Client: How does the starting antibody Fv sit on its target, a DUF222 domain-containing protein from Actinomycetes?

Target: MTASGPIAVDLDEGERALLRAGLLDWGGPARPTDALAVAMGFSDAARLSQEARALWQEIERTGSLTAQDWRRVMLAVEIVFVSDVVGSGLDWRFTSGISDTQTIETLRGLQRKLPRWRASVQFTLDNDGRVTDLDPNRPRA

Starting design: VH: QVQLQQPGAEVVKPGASVRLSCKASGYTFTNYAMNWVKQRPGQGLEWIGNIYPGDGETNHNEKFKSKATLTADTSSSTAYMQLSSLTSDDSAVYYCARVNYLDPDKIYWGQGTTLTVSS VL: DVQMTQSPASLSVSVGETVTITCRASENIGFDVAWYQQKQGKSPQLLVYAASFLAAGVPSRFSGSGSGTQYSLKINSLQSEDFGSYYCQHQGRTRWTFGSGTKLEIK

Predicted complex (target, then binder):
């Protein structure tokens, strides 16, 4: 049985700025589909921006999130930075106020601070690409 | 410590051109867009446009596209706005601003330059 | 381009009153709204960013709310230092739009 309690990350000012920009950018210029939002671990496109704002507020307050929530945060930030299709993409330096070069350096540093999730995190998608069950107490395979 | 320095006042004649300056210090000038904002006496704020000094890309409010030319000199960390064919409607305070509303630590305004277009 | 319709244009109110200023966006802009206070002869000062987050040092009597197309700035229990002009702002992908402003005057 895996403990699902919050994981604290010691964030520097640049990492805080990146997370704030990447999470709050979904409330404006970034326009996800419902299918993308669900694949990222959010309820739907309409709720993604509100949920991302709530995740930023928790990061600002405690610096701690569950493993699943850190994964949702990193997917949101990575996609909004890189994707010109659904995120800020080519306009990132205007929407975020952070250069592409500084963003990738900061992002790599932040990724190294987080546990490697790929084999330890599972979720179920329905035929429409929606997450149907996320139970942080579910035993790992 | 971030500072945006603008001259306090400029007086020019109708029909002339003027180049307003905004000297930045305390940060890497090429990494952040610089915005320009107009405010006529007793009136509201109007966004003119911006420039990203790192690559020279500009965006303009369509109202100001033929009026204002935005440039940046990376060697002196100075943004410039040239206003052409000046009329009394161009008399205003002009601010430069490094502002991103998603990051309150990146909110800086210059003190403004008061431009008077006077016969 | 997004248009920001701000109302009222002016208010004459007394210290201690509660004030609400509104902005309407011409299209859905999510949470991409900031609010500024400007004192006469001074640069604008950020009050609220991302529709509802208070900037550092801003008193808790200020609050922002709204999403989509409708946004509000509320000032509870006005203080004498709160008189001045207020502006909403949308920051689009590469462009900004300000509301026309609200002058808040002492009655």
């Amino acid at each position: 049985m895996t403990a699902s309690g919050p994981i604290a990350v010691d964030l520097d000012e640049g990492e805080r700025a990146l997370l704030r920009a990447g999470l709050l950018d979904w409330g404006g210029p970034a326009r996800p589909t419902d299918a993308l939002a669900v694949a990222m671990g959010f309820s739907d496109a309409a709720r993604l921006s509100q949920e991302a704002r709530a995740l930023w507020q928790e990061i600002e307050r405690t610096g701690s999130l569950t493993a699943q929530d850190w994964r949702r945060v990193m997917l949101a930030v990575e996609i909004v930075f890189v994707s010109d299709v659904v995120g800020s993409g080519l306009d990132w330096r205007f929407t975020s106020g952070i250069s592409d070069t500084q963003t990738i350096e900061t992002l790599r540093g932040l990724q190294r601070k987080l546990p490697r999730w790929r084999a330890s995190v599972q979720f179920t998608l329905d035929n429409d690409g929606r997450v149907t069950d996320l139970d942080p107490n579910r035993p790992r395979a | 410590q971030v500072q945006l320095q603008q001259p306090g006042a400029e007086v020019v004649k109708p029909g002339a051109s003027v180049r307003l300056s905004c000297k930045a210090s305390g940060y890497t000038f090429t990494n952040y867009a610089m915005n320009w904002v107009k405010q006529r006496p007793g009136q509201g704020l109007e966004w003119i446009g911006n420039i990203y000094p790192g690559d020279g890309e500009t965006n303009h409010n369509e109202k100001f596209k033929s009026k204002a030319t935005l440039t940046a000199d990376t060697s002196s960390s100075t943004a410039y706005m040239q206003l052409s064919s000046l009329t009394s409607d161009d008399s205003a305070v002009y601010y430069c601003a490094r502002v991103n509303y998603l990051d309150p630590d990146k909110i800086y305004w210059g003190q403004g330059t008061t431009l008077t277009v006077s016969s | 381009d997004v248009q920001m319709t701000q109302s009222p244009a002016s208010l004459s109110v007394s210290v201690g009153e509660t004030v609400t200023i509104t902005c309407r966006a011409s299209e859905n802009i999510g949470f991409d709204v900031a609010w500024y206070q400007q004192k006469q002869g001074k640069s604008p000062q950020l009050l609220v960013y991302a529709a509802s987050f208070l900037a550092a040092g801003v008193p808790s009597r200020f609050s922002g709310s709204g999403s989509g197309t409708q946004y509000s700035l509320k000032i509870n229990s006005l203080q004498s230092e709160d008189f001045g002009s207020y502006y909403c702002q949308h920051q689009g992908r590469t462009r900004w739009t300000f509301g026309s402003g609200t002058k808040l005057e002492i009655k």

Consultant: Every structure and outcome here is a computed prediction, with nothing measured. Numbering is sequential along each chain; H: and L: mark the antibody's heavy and light chains, and unprefixed residues are the target's.

CDR-H2 meets Arg93 and Phe94, while CDR-H3 reaches Arg20, Leu24, Thr95 and Ser96. CDR-L1 and CDR-L2 cover Gly27 and the helix bearing Arg53, and CDR-L3 pairs with Asp84 and Asp91.

Client: What does H:Asn100Asp + L:Phe31Tyr do?

Consultant: It is predicted to be severely damaging, with no reliable binding pose. H:Asn100 hydrogen-bonds to the backbone of Thr95 and Ser96, and aspartate cannot donate such bonds. L:Phe31 lies against Ser49 and Arg53. Either substitution could be responsible, and the parent sequence stays.

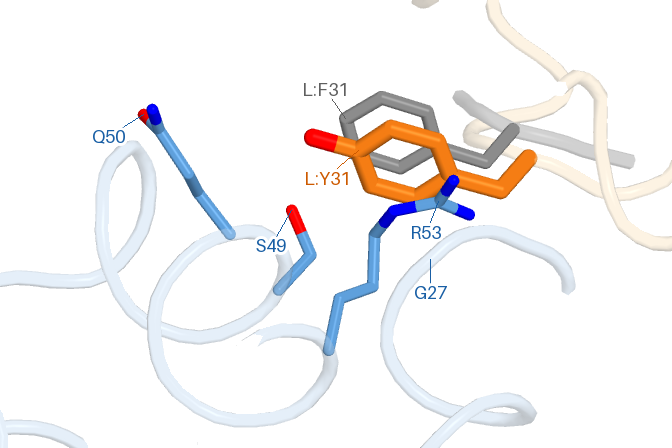
L:Phe31Tyr overlaid on the parent pose near Gly27, Ser49 and Arg53, with the old side chain gray, the new orange and target residues blue. In every panel, a dashed line is a polar contact in that particular model; the text counts only contacts that most of the models share.

Client: And H:Asn100Ala + H:Asp103Asn, both in CDR-H3?

Consultant: The modelled interface improves, and this becomes the parent sequence. H:Ala100 gives up those backbone bonds and rests against Gly97. H:Asn103 trades a salt bridge to Arg20 for a hydrogen bond and touches Ala17. The original polar contacts appear dispensable, though the credit can't be divided.

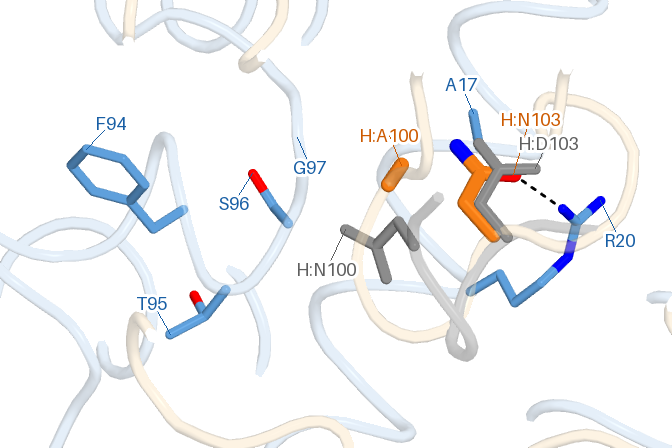
H:Asn100Ala and H:Asp103Asn with Ala17, Arg20, Ser96 and Gly97.

Client: What about H:Asn59Tyr + H:Asn103Asp + L:Gly30Val + L:Phe53Gly?

Consultant: A far weaker binder is expected, and no dependable pose emerges. Glycine removes the L:Phe53 ring from Leu24, Arg53, Trp56 and Gln57, a plausible cause. But H:Asn103 also reverts, and larger residues replace H:Asn59 and L:Gly30, which only graze the target.

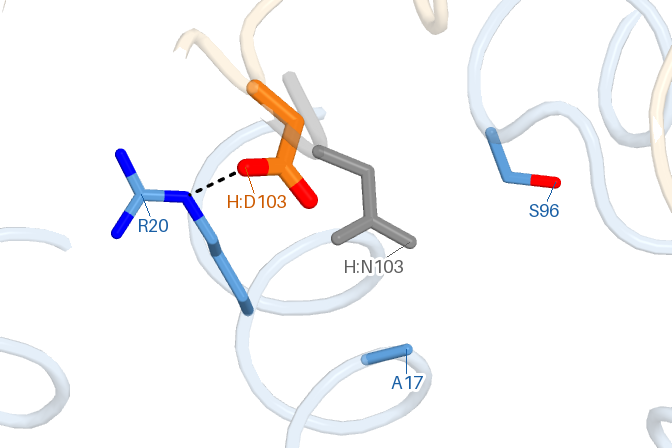
H:Asn103Asp beside Ala17, Arg20 and Ser96.

Client: H:Pro104Trp by itself?

Consultant: The modelled interface deteriorates. Proline sits against Arg20, whereas tryptophan finds no lasting contact, and H:Asn31 loses Ser99. Proline's compact, rigid ring may help shape CDR-H3.

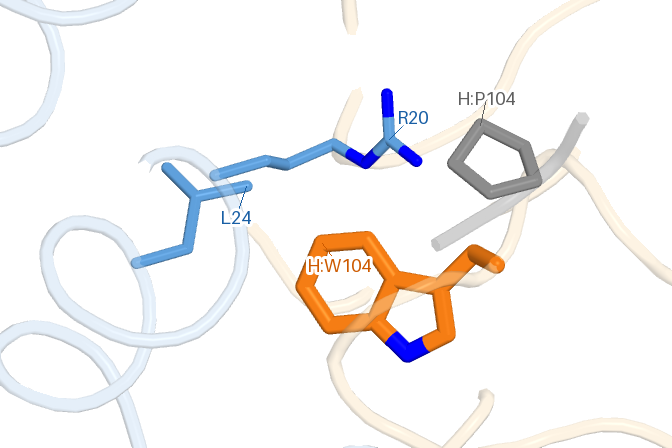
H:Pro104Trp near Arg20 and Leu24.

Client: How does H:Tyr32Lys + H:Tyr52Ser + H:Pro104Thr + L:Arg93Leu fare?

Consultant: It is predicted to be highly damaging. The pose shifts, H:Ser52 and H:Thr104 lose their partners, and H:Lys32 only brushes Gly97. L:Leu93 still touches Asp91 but cannot keep arginine's salt bridge to it or the hydrogen bonds to the Gly87 and Ser88 backbone.

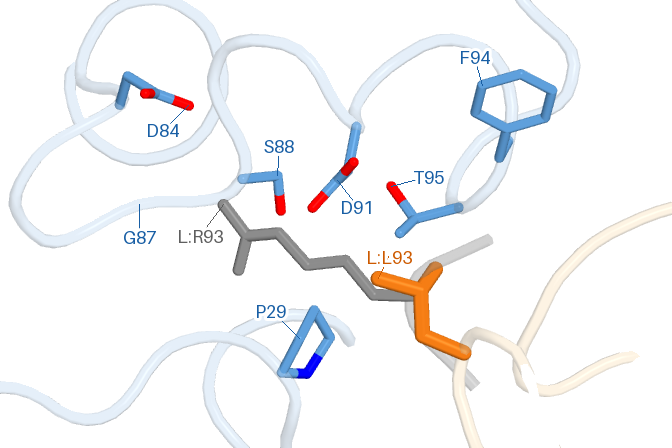
L:Arg93Leu with Pro29, Gly87, Ser88 and Asp91.

Client: And H:Tyr101Thr + L:Phe31Asp + L:Ala50Trp + L:Phe53Glu?

Consultant: The modelled interface deteriorates sharply, leaving no trustworthy pose. Three aromatic rings go, one from Thr95 and two from around Arg53, while bulk arrives at L:Ala50, whose backbone bonds to Arg53. Nearby acids apparently cannot make up for all that.

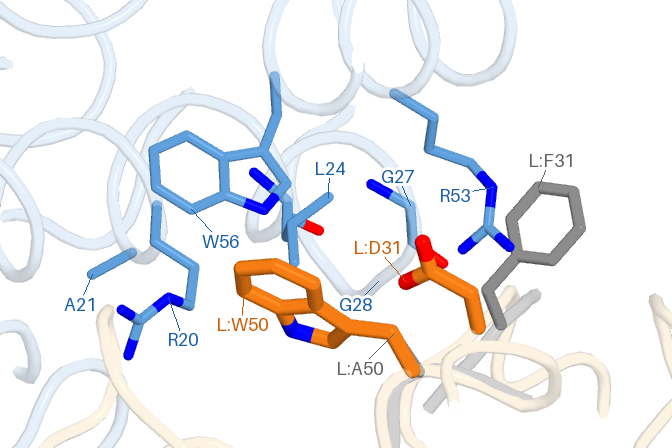
L:Phe31Asp and L:Ala50Trp overlaid on the parent pose near Leu24, Gly27, Arg53 and Trp56.

Client: What happens with H:Asn50Gly + L:Tyr49Val?

Consultant: It is expected to be a weaker binder. H:Asn50 touches Phe94 and the framework residue L:Tyr49 leans on Arg20; neither smaller replacement holds its contact. H:Asn103 also loses its bond to Arg20.

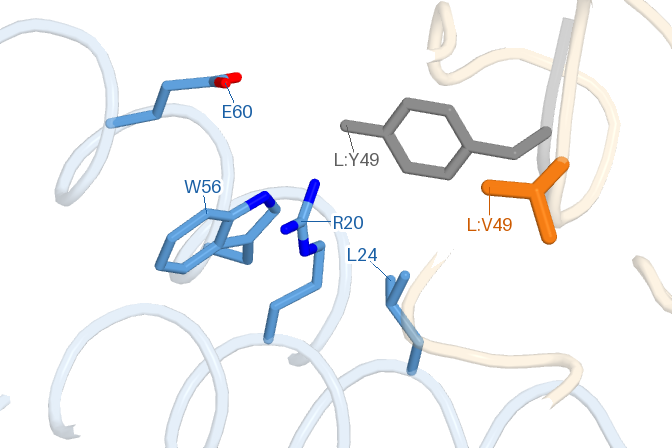
L:Tyr49Val near Arg20, Leu24 and Trp56.

Client: And L:Phe31Tyr alone?

Consultant: This is predicted to be advantageous, and it joins the parent sequence. Tyrosine keeps the backbone bond to Gly27 and the packing against Ser49 and Arg53, dropping Gln50. No new contact explains the gain. It does suggest H:Asn100Asp caused the first design's trouble, although the background differs.

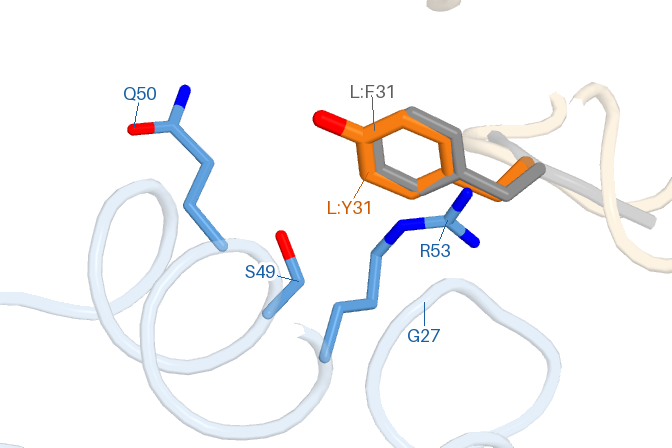
L:Phe31Tyr with Gly27, Ser49, Gln50 and Arg53.

Client: What of H:Asp55Glu + L:Asp32Glu + L:Ser52Gly + L:Phe53Tyr?

Consultant: The modelled interface deteriorates greatly. H:Glu55 keeps the Arg93 salt bridge, L:Glu32 meets Gly28, and L:Tyr53 adds a bond to the Arg53 backbone. However, L:Gly52 loses serine's hydrogen bond to Arg53, H:Glu57 loses Arg93, and H:Asn50 leaves Phe94. Those losses may outweigh the additions.

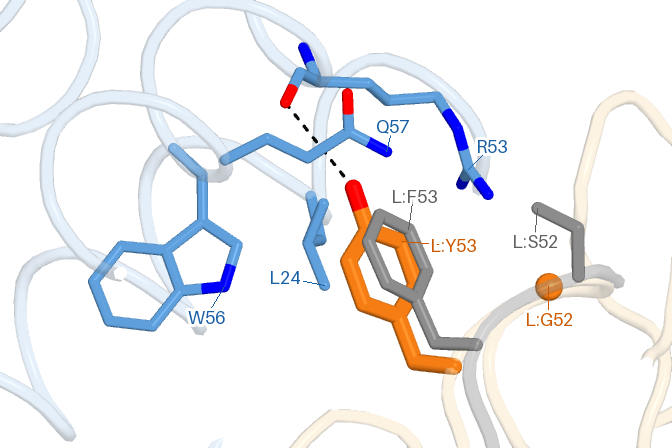
L:Phe53Tyr and L:Ser52Gly with Leu24, Arg53, Trp56 and Gln57.

Client: L:Asn28Gly + L:Asp32Tyr, in CDR-L1?

Consultant: The pair is predicted to be damaging. Where aspartate only skims the target, L:Tyr32 hydrogen-bonds to Asp25 and covers Gly27, Gly28 and Pro29. L:Gly28 loses just a faint touch on Arg31, so the contacts don't account for the decline.

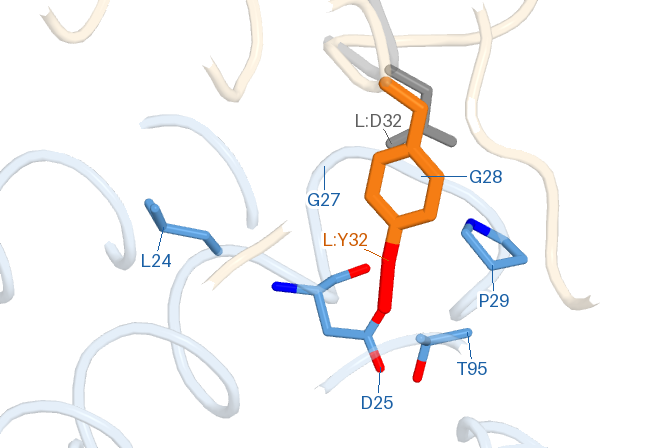
L:Asp32Tyr with Asp25, Gly27, Gly28 and Pro29.

Client: How about H:Tyr32Asn + H:Glu57Asp + L:Asp32Ala + L:Ser52Asp?

Consultant: A stronger binder is expected, so all four enter the parent sequence. The shorter H:Asp57 keeps the Arg93 salt bridge without glutamate's close approach to the like-charged Asp91. L:Asp52 turns a hydrogen bond with Arg53 into a salt bridge, and L:Ala32 fits against Gly28. H:Asn32 largely lets go of Gly97, while CDR-H3 gains backbone bonds to Thr95 and Gly97. Better charge matching may help, but no substitution is isolated.

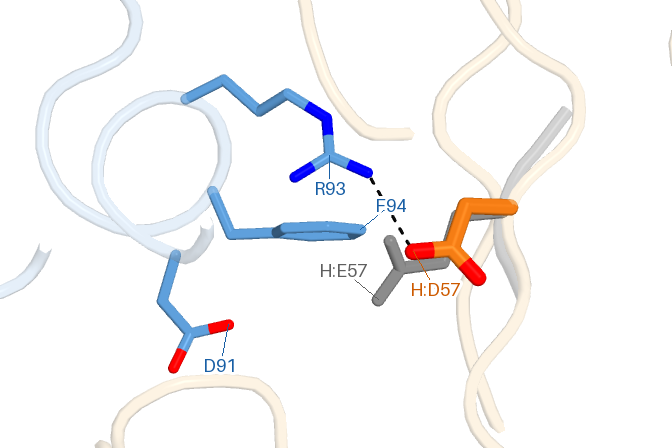
H:Glu57Asp with Asp91, Arg93 and Phe94.

Client: And H:Leu102Ala + L:Gly92Glu?

Consultant: The modelled interface deteriorates. H:Leu102 spans Ala21, Leu24, Asp25 and Thr95; alanine reaches only Arg20 and Leu24 and loses the backbone bond to Thr95. L:Glu92 merely grazes Arg31, and its neighbour L:Arg93 loses Pro29 and Gly87.

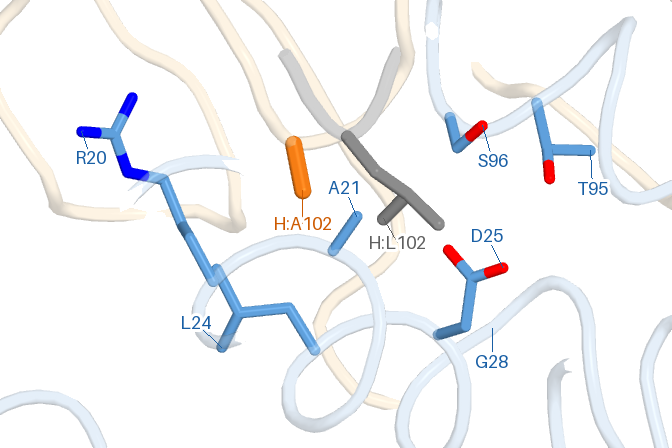
H:Leu102Ala with Arg20, Ala21, Leu24, Asp25 and Thr95.

Client: What does H:Asn32Val + H:Asp55Glu + H:Leu102Phe + L:Tyr31Leu give?

Consultant: It is expected to be a much weaker binder. H:Val32 changes little, H:Phe102 exchanges Ala21 for Gly28, and L:Leu31 loses Ser49. H:Glu55 holds Arg93, but the bridge from H:57 vanishes, as in the earlier design with this glutamate. Perhaps the longer acid displaces its neighbour.

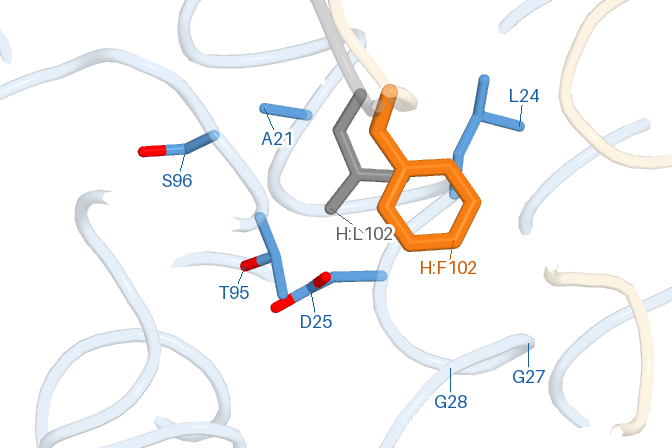
H:Leu102Phe with Ala21, Leu24, Asp25 and Gly28.

Client: L:Tyr31Gly on its own?

Consultant: That is predicted to be very damaging. The backbone bond to Gly27 survives, but the packing against Gly27, Ser49 and Arg53 disappears, and H:Tyr101 loses Pro29. The ring itself appears to matter, though glycine may also loosen the loop.

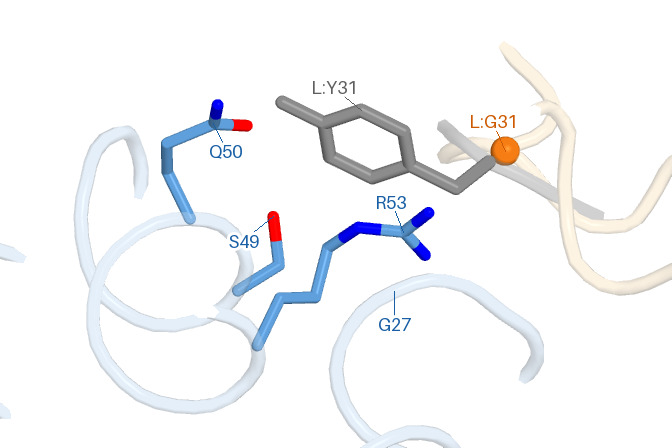
L:Tyr31Gly with Gly27, Ser49 and Arg53.

Client: And H:Asp55Ser + H:Leu102Asn?

Consultant: The modelled interface deteriorates badly. H:Asn102 gains hydrogen bonds to Arg20, Ala21 and Asp25, but H:Ser55 forfeits the Arg93 salt bridge, and H:Ala33 and H:Asn50 leave Phe94. The new bonds seem a poor exchange for charge pairing and nonpolar packing.

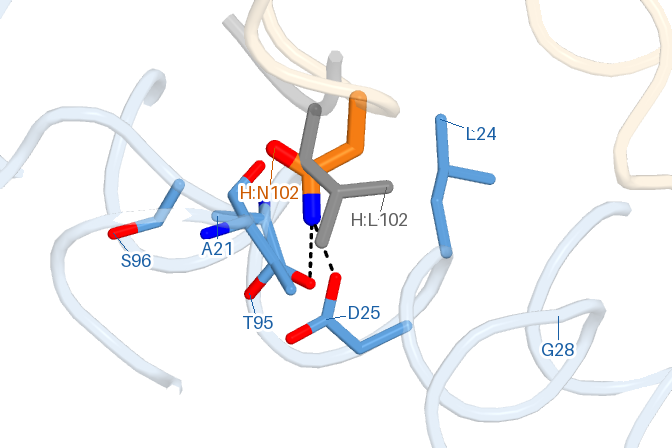
H:Leu102Asn with Ala21, Leu24, Asp25 and Thr95.

Client: What about H:Tyr52Lys + L:Gly30Ala?

Consultant: A considerably weaker binder is expected. H:Tyr52 lies against both Arg93 and Phe94; lysine keeps only Phe94, and H:Asp57 loses its salt bridge. A positive charge probably sits poorly near Arg93, though L:Ala30, now against Gly27, may contribute.

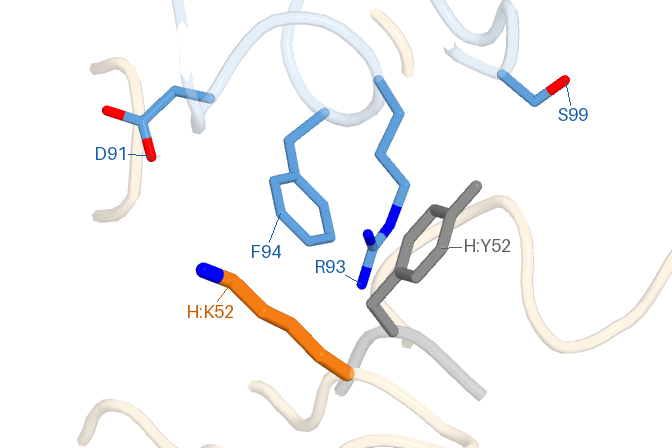
H:Tyr52Lys with Asp91, Arg93 and Phe94.

Client: And H:Asp57Leu + H:Tyr101Lys + H:Asn103Ile + L:Phe53His?

Consultant: These are predicted to be heavily damaging together, with no credible pose. They remove side chains that pair with Arg93, cover Pro29 and bond to Arg20, and put a smaller, more polar ring by Leu24 and Trp56. No single cause can be assigned.

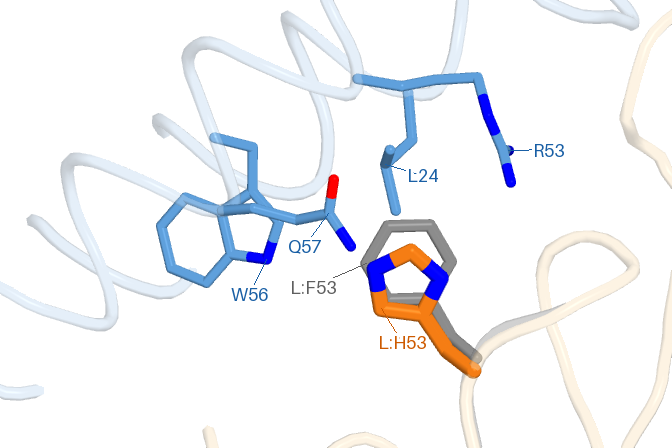
L:Phe53His overlaid on the parent pose near Leu24, Arg53, Trp56 and Gln57.

Client: Which design comes out best overall?

Consultant: The one carrying H:Tyr32Asn + H:Glu57Asp + H:Asn100Ala + H:Asp103Asn + L:Phe31Tyr + L:Asp32Ala + L:Ser52Asp. Its interface is confidently modelled, and it is expected to be a far stronger binder than the start.

Final design: VH: QVQLQQPGAEVVKPGASVRLSCKASGYTFTNNAMNWVKQRPGQGLEWIGNIYPGDGDTNHNEKFKSKATLTADTSSSTAYMQLSSLTSDDSAVYYCARVAYLNPDKIYWGQGTTLTVSS VL: DVQMTQSPASLSVSVGETVTITCRASENIGYAVAWYQQKQGKSPQLLVYAADFLAAGVPSRFSGSGSGTQYSLKINSLQSEDFGSYYCQHQGRTRWTFGSGTKLEIK

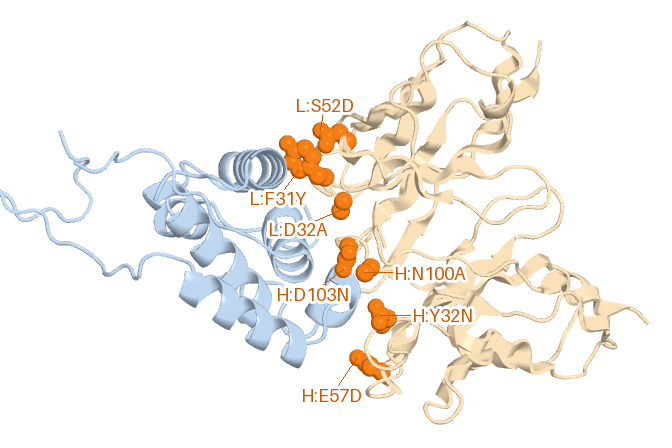
The whole final complex, target pale blue and binder pale orange, with side chains that differ from the start as orange spheres.

Client: So what does this target want from a binder?

Consultant: The predictions favor aromatic packing supported by well-placed charges. Around Arg53, that means L:Tyr31, L:Phe53 and the acid L:Asp52. Around Arg93 and Phe94, it means H:Tyr52 with the short acids H:Asp55 and H:Asp57, while L:Arg93 answers Asp91. In CDR-H3 they favor small H:Ala100, H:Tyr101 over Pro29, aliphatic H:Leu102 by Leu24, and neutral H:Asn103 and compact H:Pro104 at Arg20.

They argue against stripping those rings, placing lysine beside Arg93, adding bulk at H:104 or an acid at H:100, and assuming that extra hydrogen bonds mean improvement. Only the preferences at L:31 and H:104 rest on single substitutions; the others are inferred from combinations.